Nanobody mutants against ribosomal protein uL23

The target is bacterial large ribosomal subunit protein uL23.

Target sequence: MSKLAQDIIIRPIISEASMDGMADRKYSFEVAKDANKIEIANAVEKLFNVKVKKVNTVNCKGKLRRYGMYQGYTSSWKKAIVTLTADSKTIEFFDGLM

Starting nanobody, numbered sequentially: DVQLVESGGGLVQPGGSLRLSCAASGFTINDYLMGWFRQAPGKEREFIGAIIVSVDWKFYAVSEWGRFTISRDNSKNTLYLQMNSLRPEDTAVYYCAAQNLQPTESRRSPTYWGQGTLVTVSS

In silico complex, binder last:
């Protein structure tokens, strides 16, 4: 079954690293764990009306082993780094300071 | 003339609620990505949340989970931010922002900003 674009793209990721990538036409999103790169690219294009060049995905694990007090895992999640084509408009909204 | 005018800021006590408005002119908000940012003195501008108005798809910064809600009224061409359970740390100038999502011949789609409305949370 096809998923709605808003079910695939959960939220943008705003951090110092992801904001640096915005100057290179790269935008990071939390995405549905079962979404593949084609689905992610299509969803971003539909939601933001942009042209996607490529998608890189990262499976992010919950955190525990790196902290000695807390004894649970946060939920795992999937990150997508979306690169836009050179002729695409940008999502300047997330540049925040421009 | 694209213009965004925020209003509804003011002084509110901790635990209180406040509803901000962002009146848009020169464009129809339905064609836009609309959102809210804030900037406390001495800090970087912080994303709060946004809406793709045409599909009513809302997304929020993780840190604002549950307290802030974005809504809009297309007939008034206005975006809203409902803020509940306010804390002194929420003191900031709150900005409305808009970016055109419709296809254009131009590859530039600038973000338009309002001038901001001050929210002060203090006893």
């Amino acid at each position: 079954m096809s998923k709605l674009a808003q079910d695939i793209i959960i939220r943008p990721i705003i951090s110092e690293a992801s904001m640096d990538g915005m100057a290179d036409r790269k935008y990071s999103f939390e995405v549905a764990k079962d979404a593949n790169k084609i689905e992610i690219a299509n969803a971003v294009e539909k939601l933001f009306n942009v042209k996607v060049k490529k998608v890189n995905t990262v499976n992010c694990k919950g955190k525990l082993r790196r902290y000695g007090m807390y004894q649970g895992y946060t939920s795992s999640w999937k990150k997508a780094i979306v690169t836009l084509t050179a002729d695409s408009k940008t999502i300047e909204f997330f540049d925040g300071l421009m | 003339d694209v213009q965004l005018v925020e209003s509804g800021g003011g002084l509110v006590q901790p635990g209180g609620s406040l509803r901000l408005s962002c009146a848009a002119s020169g464009f129809t908000i339905n064609d836009y990505l609309m959102g809210w940012f804030r900037q406390a003195p001495g800090k970087e501008r912080e994303f709060i949340g946004a809406i793709i108005v045409s599909v009513d798809w809302k997304f929020y910064a993780v840190s604002e989970w549950g307290r802030f809600t974005i809504s809009r009224d297309n007939s008034k061409n206005t975006l809203y931010l409902q803020m509940n359970s306010l804390r002194p740390e929420d003191t900031a100038v709150y900005y409305c922002a808009a970016q055109n999502l419709q296809p254009t011949e131009s590859r530039r789609s600038p973000t338009y900003w309002g001038q901001g409305t001050l929210v002060t949370v203090s006893s």

All structures and binding effects here are computed estimates that still need experimental testing.

1. S106Y, in CDR3, leaves the predicted stability of the complex about unchanged. The serine has no consistent partner, and the tyrosine only grazes target K89, so the ring seems to add little. Binder Y60 loses its backbone hydrogen bond to target R11. The starting design remains the baseline.

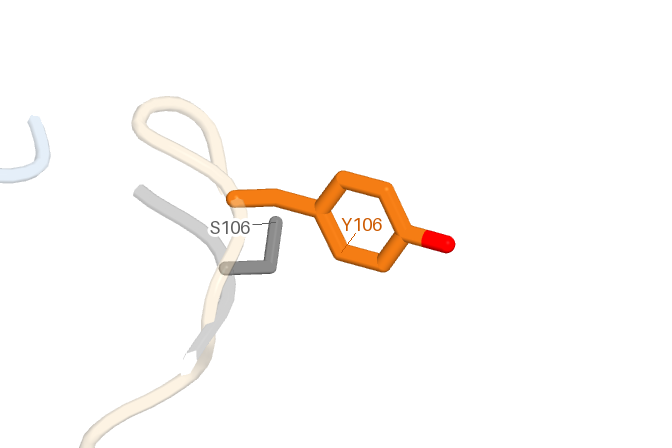
S106Y, with the old side chain gray and the new one orange; target residues, blue in close-ups, are too distant to appear here. Each close-up shows one of several predicted models, with close polar atoms joined by dashes; the discussion ignores those that don't recur across predictions.

2. With W57Y, A97F and Q102E, the mutant comes out behind in the prediction. In the baseline, W57 in CDR2 rests against target Q6, I9 and L47. In CDR3, A97 meets target F93 and the Q102 backbone hydrogen-bonds to target K89. The mutant cannot be placed reliably. A smaller ring at 57 or crowding at 97 could be responsible, and all three mutations are dropped.

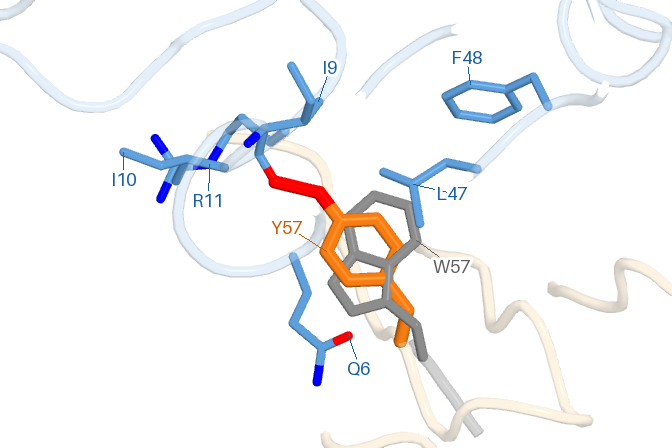
W57Y with target Q6, I9, I10, R11, L47 and F48.

3. Q99E, P103I and E105P, all in CDR3, are together predicted to stabilize the complex. E105 had no regular partner, whereas P105 lies against target N49, V50 and K51 and forms a main-chain hydrogen bond with target K89. The I103 backbone bonds to target N49, which P103 only brushed. E99 keeps the hydrogen bonds to the backbone of target E92 and F93 but loses the one to T90. Elsewhere, binder W57 gains contacts along target I9 to R11, while binder Y60, L101 and Q102 each lose a backbone bond. Proline may set the loop in a better-fitting shape, though its contribution is not isolated. This mutant becomes the baseline.

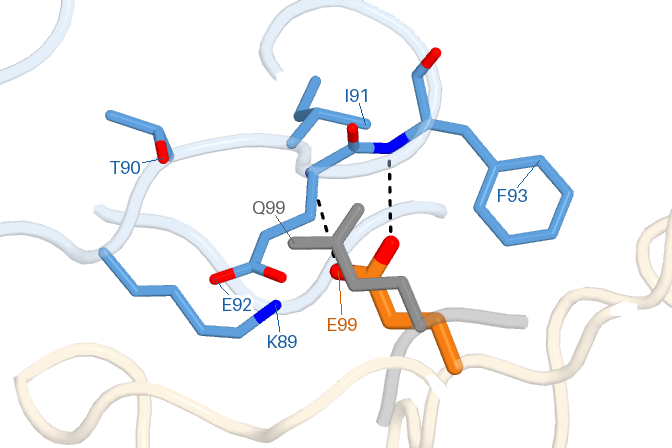
Q99E with target K89 through F93.

4. P110Y alone is predicted to destabilize the complex greatly. This CDR3 proline makes only a glancing contact with target E92, yet the tyrosine mutant has no dependable binding pose. The proline probably matters for loop shape, or occupies a space too small for an aromatic ring. P110 stays.

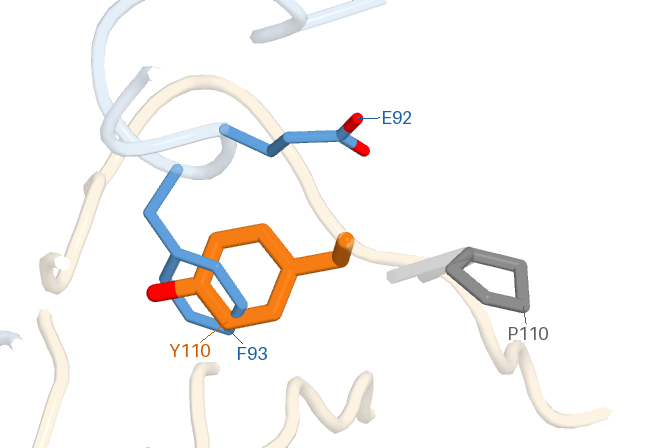
P110Y overlaid on the baseline pose, with target E92 and F93.

5. The combination of L33I, P105H and S106Y comes out far behind in the prediction and is discarded. Baseline L33, in CDR1, touches target F93, while P105 fits against target N49 to K51 and S106 is peripheral. With no trustworthy model of the mutant, losing the proline is only one possible cause, alongside altered branching at 33 and bulk at 106.

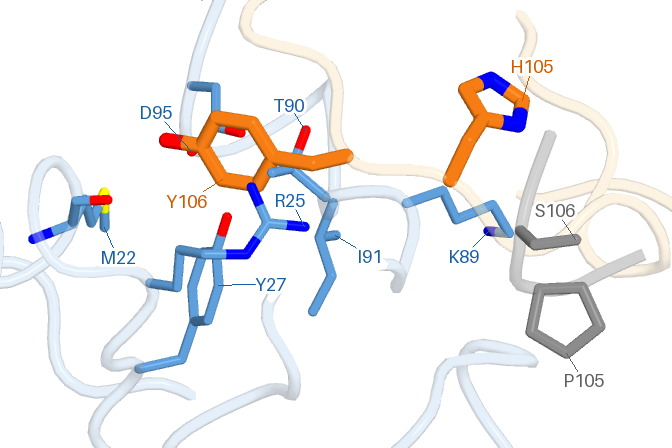
P105H and S106Y overlaid on the baseline pose, with target residues including R25, K89, T90 and I91.

6. A large predicted destabilization follows M34Y, W57L and P105W. M34, in CDR1, hardly reaches target F93, but W57 spans target Q6, I9, I10, R11 and F48. Leucine would probably cover less of that surface, and tryptophan at 105 removes the proline's backbone constraint. The new contacts are uncertain, and the baseline stands.

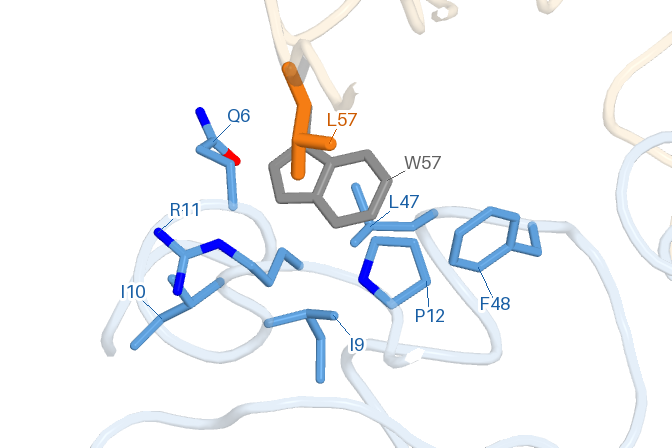
W57L overlaid on the baseline pose, with target Q6, I9 through P12, L47 and F48.

7. V55W, E99R and L101I put the mutant far behind in the prediction. In the baseline, V55 in CDR2 contacts target Q6, L101 contacts target F48, and E99 bonds to the backbone of target E92 and F93. Arginine cannot accept hydrogen bonds as glutamate does, which may matter, but no reliable pose is available to show it. None is kept.

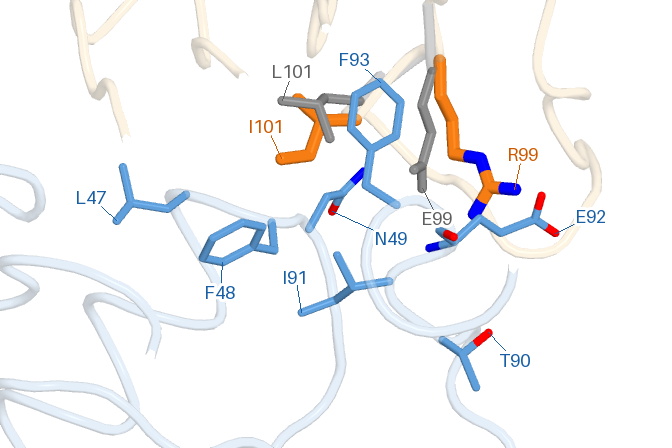
E99R and L101I overlaid on the baseline pose, with target L47 to N49 and T90 to F93.

8. On its own, S106W is predicted to destabilize the complex severely. The serine sits at the fringe of target K51, D87 and K89, and the mutant finds no convincing placement. Tyrosine was tolerated here in the starting design, so tryptophan may simply be too large, or the loop carrying P105 may leave less room. S106 is retained.

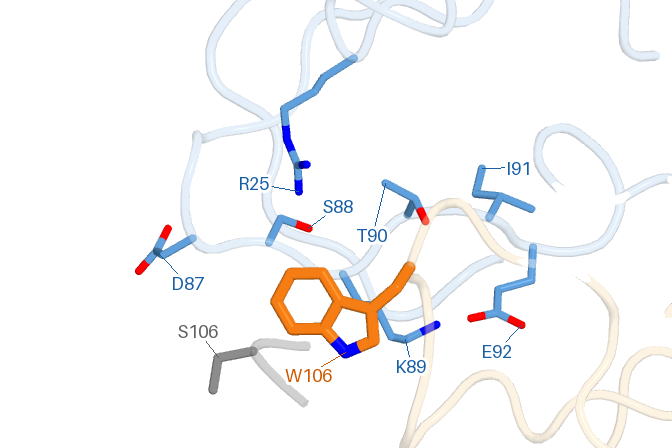
S106W overlaid on the baseline pose, with target R25 and D87 through E92.

9. T104G, in CDR3, comes out ahead in the prediction. Threonine and glycine both merely skim target N49 and K89, and the changes appear around them. The Q102 backbone gains a hydrogen bond to target N49, the I103 backbone gains one to target K89, and R108 settles against target E92. Packing is lost between E99 and target E92, and between P105 and target N49. Glycine's backbone freedom plausibly lets its neighbours fit better. The baseline now includes G104.

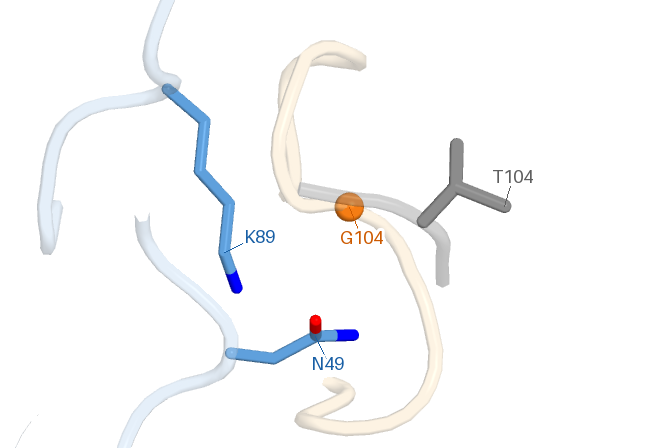
T104G with target N49 and K89.

10. Together, I103L, P105E and R107W are predicted to destabilize the complex strongly. Baseline I103 and P105 both bond to target K89 through their backbones, while R107 scarcely reaches it. The mutant's pose is unresolved. Restoring glutamate at 105 may undo the loop shape behind those bonds, though the other mutations could contribute. The baseline is unchanged.

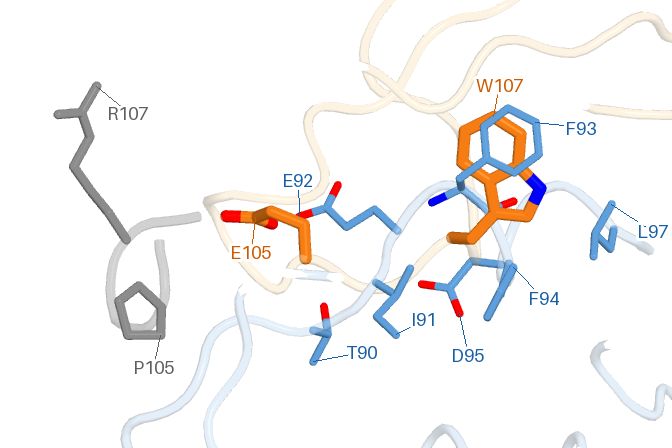
P105E and R107W overlaid on the baseline pose, with target T90 through D95 and L97.

11. The mutant carrying E99Q, S106T and S109R falls far behind in the prediction. In this baseline, E99 forms a salt bridge with target K89 and bonds to the backbone of target E92 and F93. Neutral Q99 gives these up for a hydrogen bond and packing with target E92. T106 touches target D87 but lacks the serine's bond to target K51. R109 reaches the backbone of target F48 and N49, while binder Q102 and I103 lose their backbone bonds. The new contacts apparently fail to repay the lost network, and the mutant is set aside.

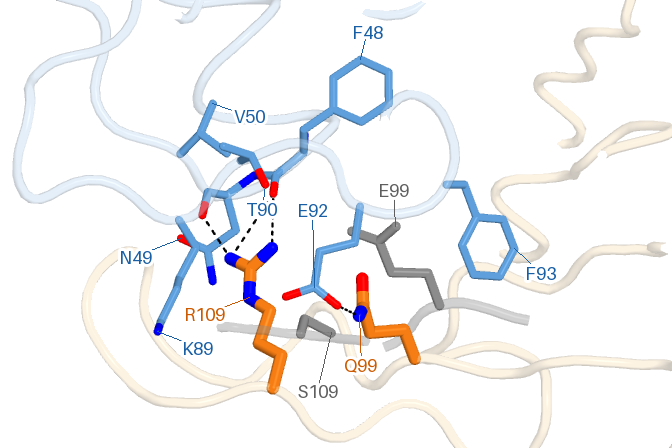
E99Q and S109R with target residues including F48, N49, K89, E92 and F93.

12. I52Y, V55T and E99V are predicted to destabilize the complex by a wide margin and are not carried forward. I52, in CDR2, sits against hydrophobic target L47 and F48, and V55 against target Q6. Both replacements add polarity, while valine at 99 cannot make glutamate's side-chain bonds. Without a credible pose, these remain candidate explanations.

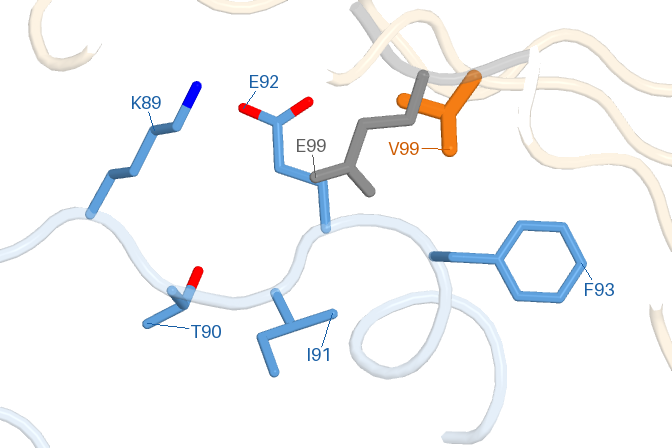
E99V with target K89 through F93.

13. For F59L, G104L and P110L, the prediction places the mutant far behind. F59, in CDR2, normally lies against target P12 and F94, whereas G104 and P110 have little direct contact. The new geometry is uncertain, but the set removes both an aromatic contact and two residues likely to shape CDR3. The baseline holds.

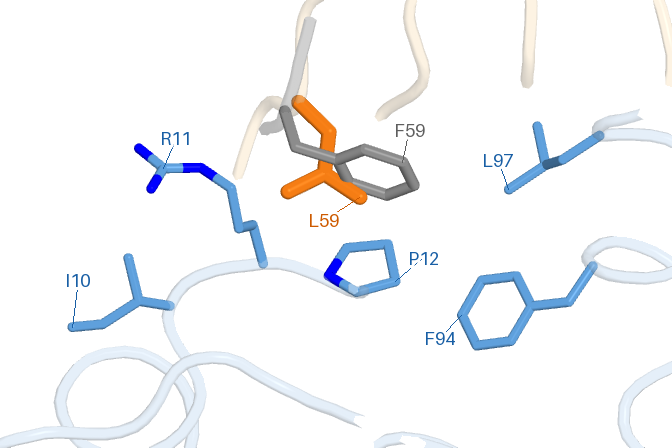
F59L overlaid on the baseline pose, with target I10, R11, P12, F94 and L97.

14. E99Q with S106Y and R108P is predicted to destabilize the complex. Two salt bridges disappear, from E99 to target K89 and from R108 to target E92. Y106 leans on target K51 and D87 in place of the serine's hydrogen bond, and binder T111 shifts its hydrogen bonding from target F93 to E92. The lost charge pairs may outweigh the added packing. The mutations are dropped.

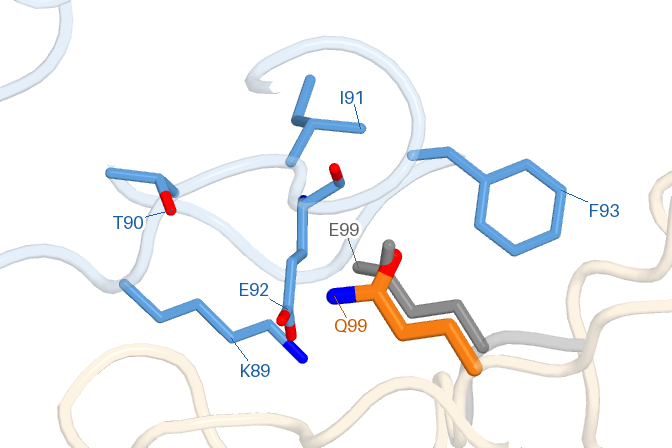
E99Q with target K89 through F93.

15. Q102S, R107E and T111V, all in CDR3, bring the mutant out ahead in the prediction. S102 preserves the backbone bond to target N49. V111 loses threonine's hydrogen bond to the backbone of target F93 but rests against both target E92 and F93, suggesting that a nonpolar group suits this spot. E107, like the arginine, only grazes target K89, although its negative charge may be more compatible with that lysine. The three effects cannot be separated, and all enter the baseline.

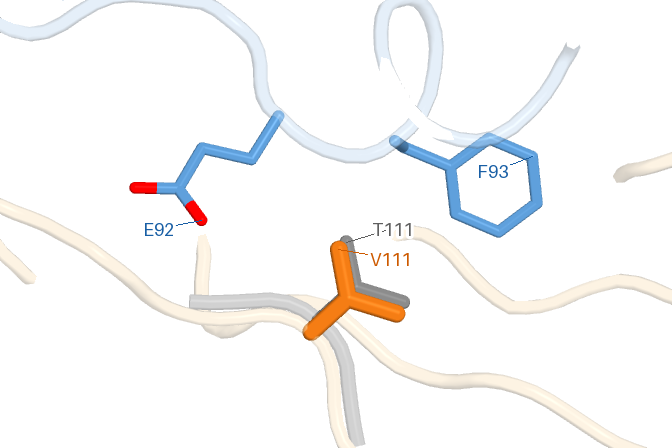
T111V with target E92 and F93.

16. W57I, P110A and V111E are predicted to destabilize the complex sharply. Baseline W57 covers target Q6, I9 through P12, and F48, an area isoleucine is unlikely to match. Alanine may loosen the loop at 110, and glutamate at 111 would bring a like charge near target E92. No reliable pose confirms these inferences, and the baseline is kept.

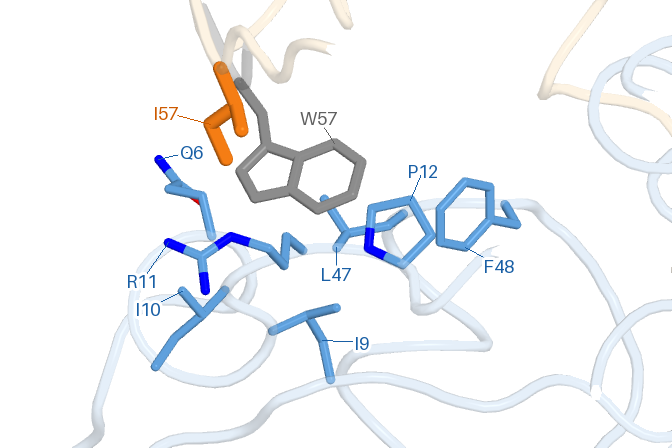
W57I overlaid on the baseline pose, with target Q6, I9 through P12, L47 and F48.

The best design is mutant 15, carrying Q99E, Q102S, P103I, T104G, E105P, R107E and T111V. It comes out far ahead of the start in the prediction, with moderate confidence in its modelled interface.

Final sequence: DVQLVESGGGLVQPGGSLRLSCAASGFTINDYLMGWFRQAPGKEREFIGAIIVSVDWKFYAVSEWGRFTISRDNSKNTLYLQMNSLRPEDTAVYYCAAENLSIGPSERSPVYWGQGTLVTVSS

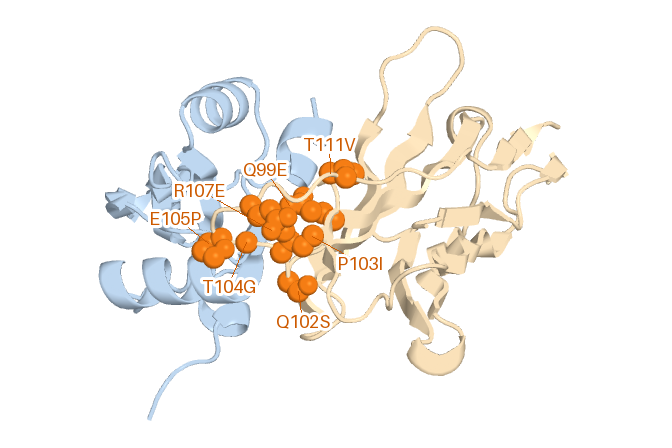
The final complex, with the target pale blue, the binder pale orange and side chains that differ from the start as orange spheres.

The predictions favor a hydrophobic surround for target F93, supplied by binder L33, F37, F47, A50 and V111. In CDR2, they favor keeping a broad aromatic at 57 along target I9 to P12, an aliphatic residue at 52 against target L47 and F48, and phenylalanine at 59 against target P12 and F94. In CDR3, the preferred pattern has glutamate at 99 bonding to the backbone of target E92 and F93, arginine at 108 pairing with target E92, and a small serine at 106 bonding to target K51 and D87. Glycine at 104 and prolines at 105 and 110 appear to position the loop's backbone against target N49 and K89.

Single mutations support G104 and argue against tryptophan at 106 and tyrosine at 110. Less directly, the combined mutants suggest avoiding a smaller residue at 57, replacement of binder E99 or P105, and a negative charge at 111.